Student: The binder covers a mostly helical patch of a Bacteroidota ferritin, where nonpolar side chains lie among charged ones.

The target is: MLSKKLEAALNAQIEMETKAVFTYLQFASWCNAHKLEGCAKFFYRQADEEFVHMKKFFTYINDIGGVAISPAVSKPGLKIKSIRHIIEAALANEIKVTKAIHELSELANKEKDYATYNFLQYFVDEQLEEEVQFQTILDKIELIGMEGMGLYYIDKEFKTLAVAAETAPPNQM

The starting minibinder is: MSLDALLERMIANAAKRPPSRKRDLILAKLRELRDRGAPEAELGRAIEIIVSQAGPDLPGDEINWN

How do they meet?

Tutor: The binder's first and third helices lie against the target's L143, I144, M149 and Y153, with salt bridges to target K140, E147 and K156. Every structure here, and every gain, loss or tie, is a computational estimate, not a measurement.

Student: If we make L6→S and E40→D in the binder, does it hold on any differently?

Tutor: Yes, it is predicted to lose hold. L6 lay against target M149 and E40 paired with target K156. Shorter side chains may miss these partners, but no reliable pose emerges, and either swap could be responsible.

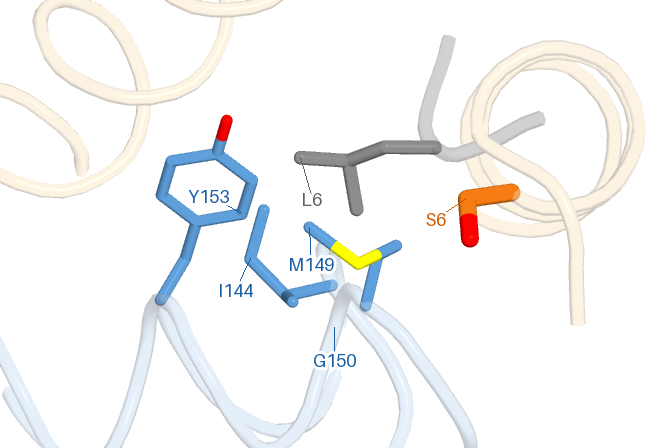
L6→S near target I144, M149, G150 and Y153, with the old side chain gray, the new orange and target residues blue. In every panel, a dashed line is a polar contact in that particular model; the text counts only contacts that most of the models share.

Student: Is the S52→R variant stronger or weaker than the running best?

Tutor: Neither; predicted binding is about on par. Serine and arginine alike make no lasting target contact here, so we keep the starting design.

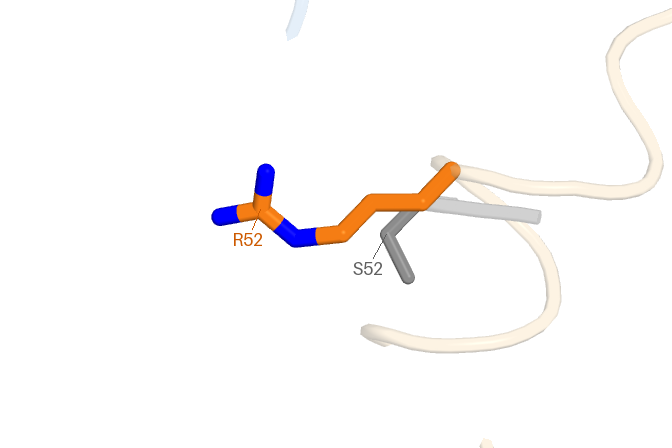
S52→R, with no target residue close enough to draw.

Student: Would you expect M1→W with M10→L to loosen the hold?

Tutor: Yes, the modelled hold loosens. Binder M1 touched target M149, while M10 covered L143 and I144. Stiffer replacements may fit less well than flexible methionines, though the variant's placement is too uncertain to tell.

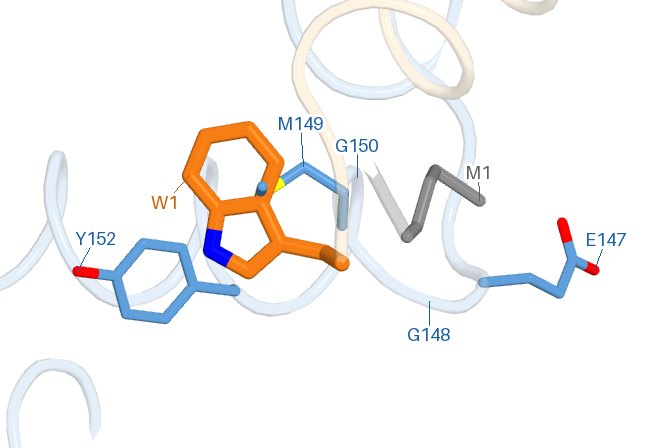
M1→W near target E147, M149 and Y152, laid onto the earlier pose.

Student: I'm thinking about M1→I with L3→K. Worth it?

Tutor: Probably not; binding is predicted to fall. The methionine touching target M149 is replaced, and a charge arrives where L3 had no steady contact. Without a dependable pose, the cause stays open.

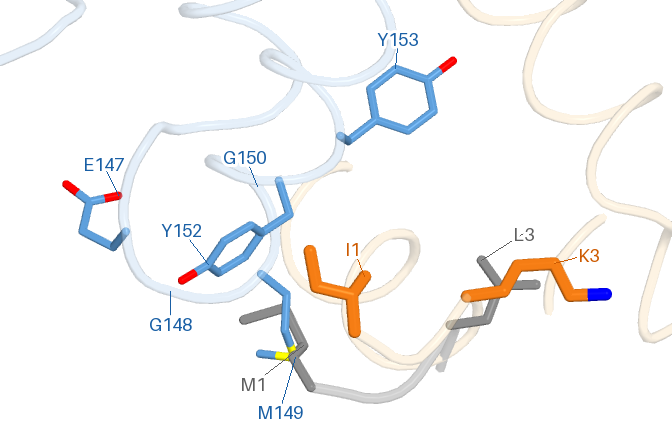
M1→I and L3→K near target M149, Y152 and Y153.

Student: How would you characterise the impact of I47→L on the bound state?

Tutor: Its computed stability is about unaltered. I47 lay against target L143, I144 and Y153; leucine only grazes Y153. The binder shifts, losing its salt bridges to K140 and K156, while its L3 reaches M149 and Y153 and its L6 reaches I144. These changes may cancel out.

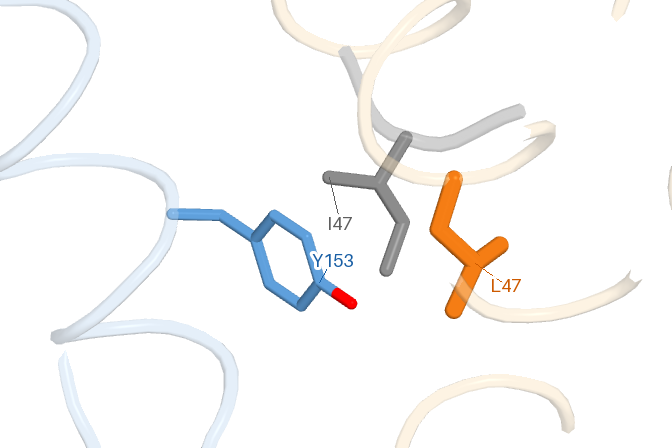
I47→L beside target Y153, with the old binder laid onto the new pose.

Student: I need something at least as good as the running best. Does I47→L with E48→N clear that bar?

Tutor: Yes, it roughly matches it in the predictions. The pose shifts and both new residues rest on target Y153. Binder L3 and L6 gain contacts, perhaps offsetting the lost salt bridges to target K140 and K156 and binder I50's lost contact with L143. Neither swap is kept.

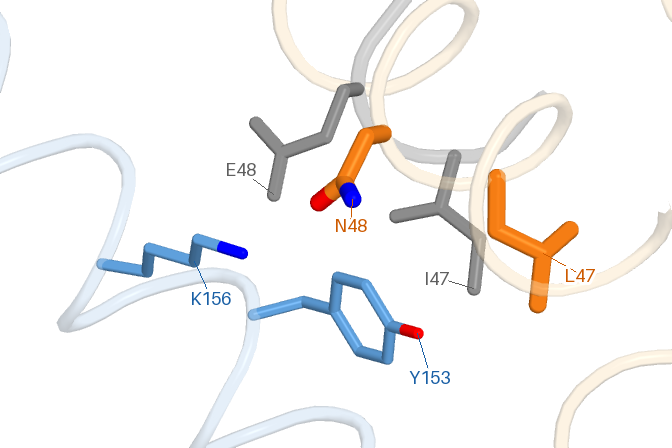
I47→L and E48→N near target Y153 and K156, with the old binder laid onto the new pose.

Student: Do L3→I and L6→K change the hold?

Tutor: Yes, it is predicted to weaken greatly. L3 had no steady partner, but L6 touched target M149, a greasy neighbour that may suit lysine poorly. That is only an inference, with paired swaps and no trustworthy pose.

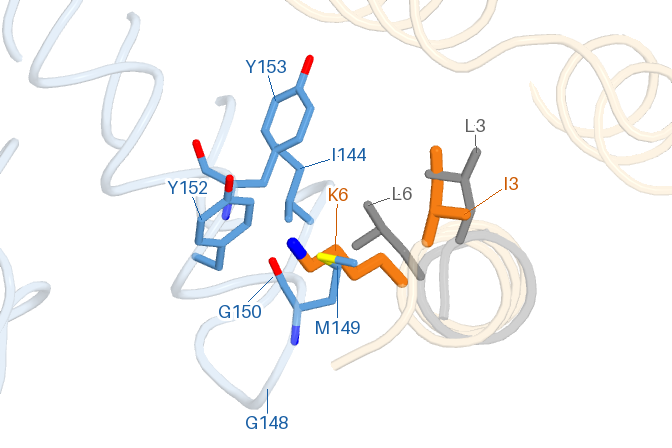
L3→I and L6→K near target I144, M149 and Y153, laid onto the earlier pose.

Student: Is I47→V with V51→E stronger or weaker?

Tutor: Much weaker, by prediction, with no clear pose. Valine shortens the side chain that met target L143, I144 and Y153. Binder V51 nestled against T136, D139 and K140, where glutamate might be repelled by D139. Either could matter.

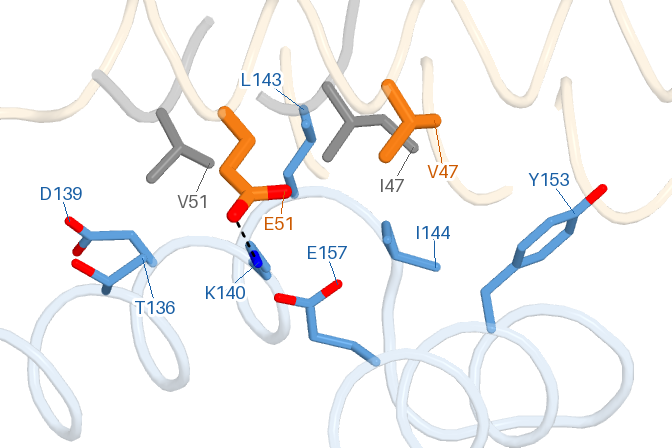
I47→V and V51→E near target D139, K140, L143 and Y153.

Student: Would E48→N alone loosen the hold?

Tutor: No, the expected hold is about unchanged. The salt bridge to target K140 becomes a hydrogen bond, and the like charge near target E157 disappears, plausibly an even trade.

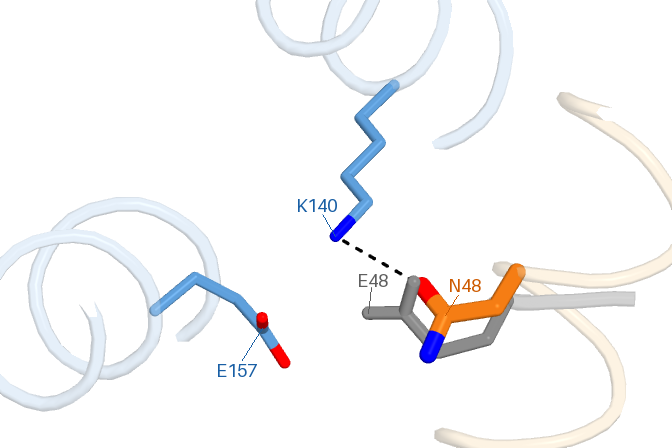
E48→N near target K140 and E157.

Student: Is L3→M worth making?

Tutor: Not for binding; no real change is expected. Neither side chain steadily touches the target in this pose.

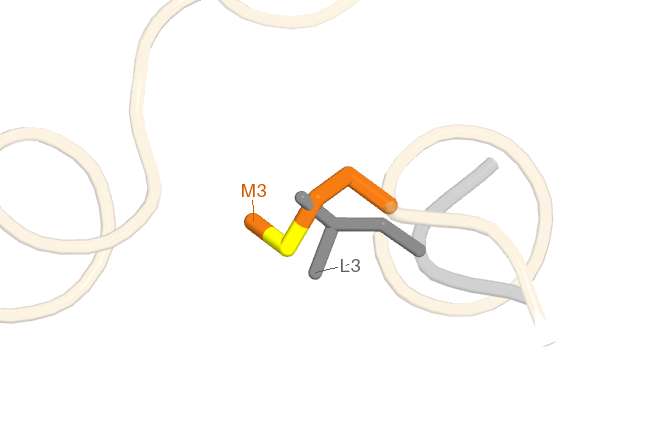
L3→M, with no target residue close enough to draw.

Student: What do M1→Y and I50→G do to the bound state?

Tutor: It is destabilised in the model, and the pose becomes uncertain. Tyrosine replaces the methionine on target M149. Glycine removes the side chain touching target L143 and may also weaken the helix, but the swaps' effects cannot be separated.

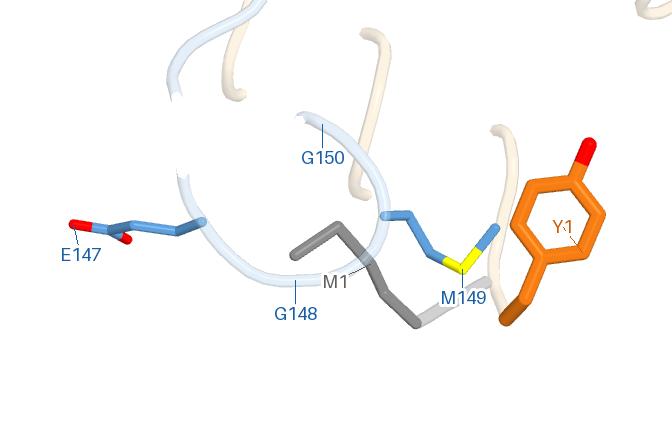
M1→Y near target E147, G148, M149 and G150.

Student: Does L6→I with E48→Y at least equal the running best?

Tutor: No, it is predicted to fall far short. Isoleucine alters the shape facing target M149, and tyrosine gives up the salt bridge to K140. Since E48→N is tolerated, lost charge alone seems an unlikely cause. Branching or bulk might be, but there is no reliable pose to check.

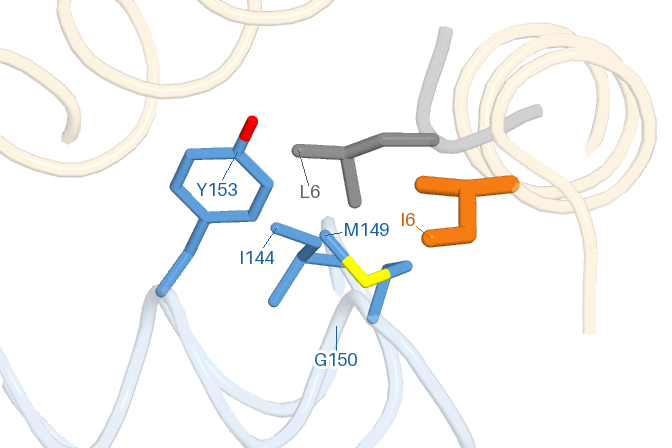
L6→I near target I144, M149, G150 and Y153.

Student: With L3→Y and R9→N, does the binder hold on differently?

Tutor: Yes, it is predicted to hold far better, and this becomes the running best. Tyrosine reaches target M149, where leucine had no steady contact. Asparagine gives up arginine's salt bridge to target E147 and only brushes L143, I144 and E147. The new nonpolar contact may help, but neither swap can be credited alone.

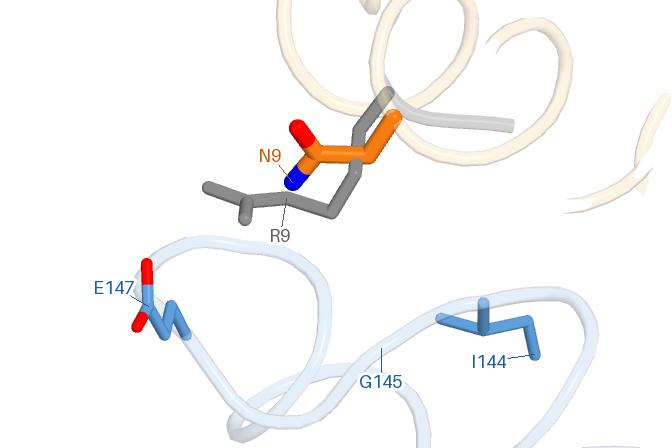
R9→N near target I144, G145 and E147.

Student: Is adding G55→F stronger or weaker than that?

Tutor: Stronger in the predictions, so it is carried forward. Glycine in this binder loop had no steady contact; phenylalanine lies across target D139, K140 and L143, probably burying more surface. The pose shifts, bringing binder Y3 and E48 onto target Y153, with a hydrogen bond from Y3. Binder M10 and I47 leave L143, and E40 loses K156.

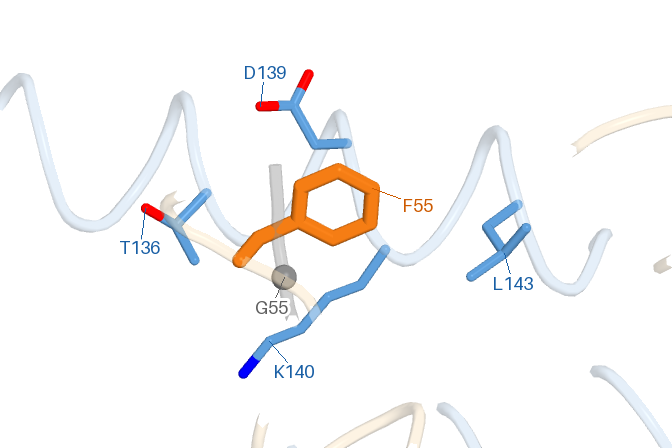
G55→F near target T136, D139, K140 and L143, with the old binder laid onto the new pose.

Student: Would you expect Y3→L with M10→V to loosen the hold?

Tutor: No, the computed hold tightens, and both are kept. Leucine stays on target Y153, though tyrosine's hydrogen bond and M149 contact are gone. Valine touches target L143 as well as I144, and binder L6 gains G150. A snugger fit may outweigh those losses, although the credit cannot be divided.

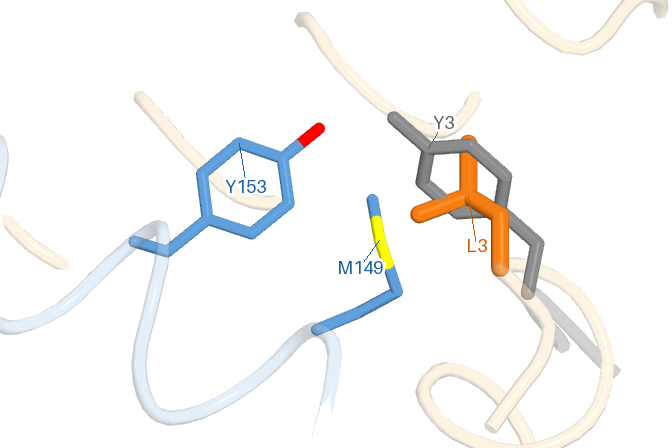
Y3→L near target M149 and Y153.

Student: How about G44→Y? Worth it?

Tutor: Probably not; predicted binding drops. Glycine merely skimmed target Y153. Tyrosine presses against M149 and Y153, but binder L3 loses Y153, suggesting that the ring crowds an occupied spot.

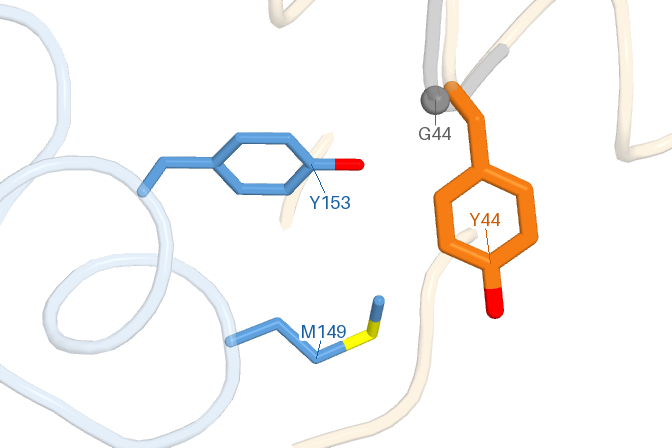
G44→Y near target M149 and Y153.

Student: How does I47→M affect the bound state?

Tutor: It is essentially unaltered in the model. Methionine rests on target Y153 as isoleucine does, apparently doing the same job, so I47 stays.

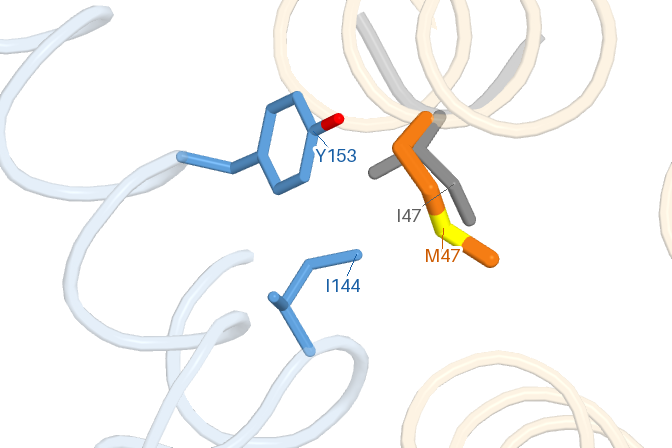
I47→M near target I144 and Y153.

Student: Which design is best overall?

Tutor: The one carrying R9→N, M10→V and G55→F, with leucine restored at position 3. It is predicted to bind far better than the start, and its modelled interface is well defined.

Its sequence is: MSLDALLENVIANAAKRPPSRKRDLILAKLRELRDRGAPEAELGRAIEIIVSQAFPDLPGDEINWN

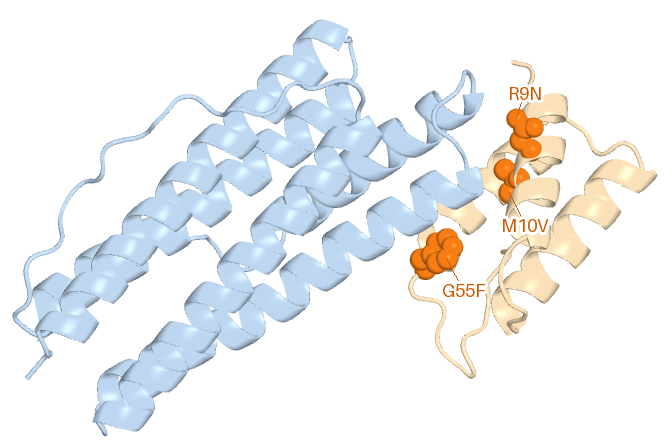
The final complex, with the target pale blue, the binder pale orange and side chains that differ from the start as orange spheres.

Student: So what does this target want from a binder?

Tutor: The predictions favor nonpolar coverage with a few polar contacts. Binder L3, L6, I47 and E48 gather around target Y153, with L6 also on M149 and G150. Compact V10 covers L143 and I144, V51 meets I144 and E157, and aromatic F55, the clearest single gain, spans D139, K140 and L143. Binder N13 hydrogen-bonds to the backbone of target E142 and L143, and E48 pairs with K156.

The starting salt bridges appear dispensable, and position 47 tolerates leucine or methionine in the designs tried. Avoid a bulky ring at position 44. Be wary of replacing M1 or L6, removing I50's side chain or putting a negative charge at 51, though those warnings come only from paired swaps.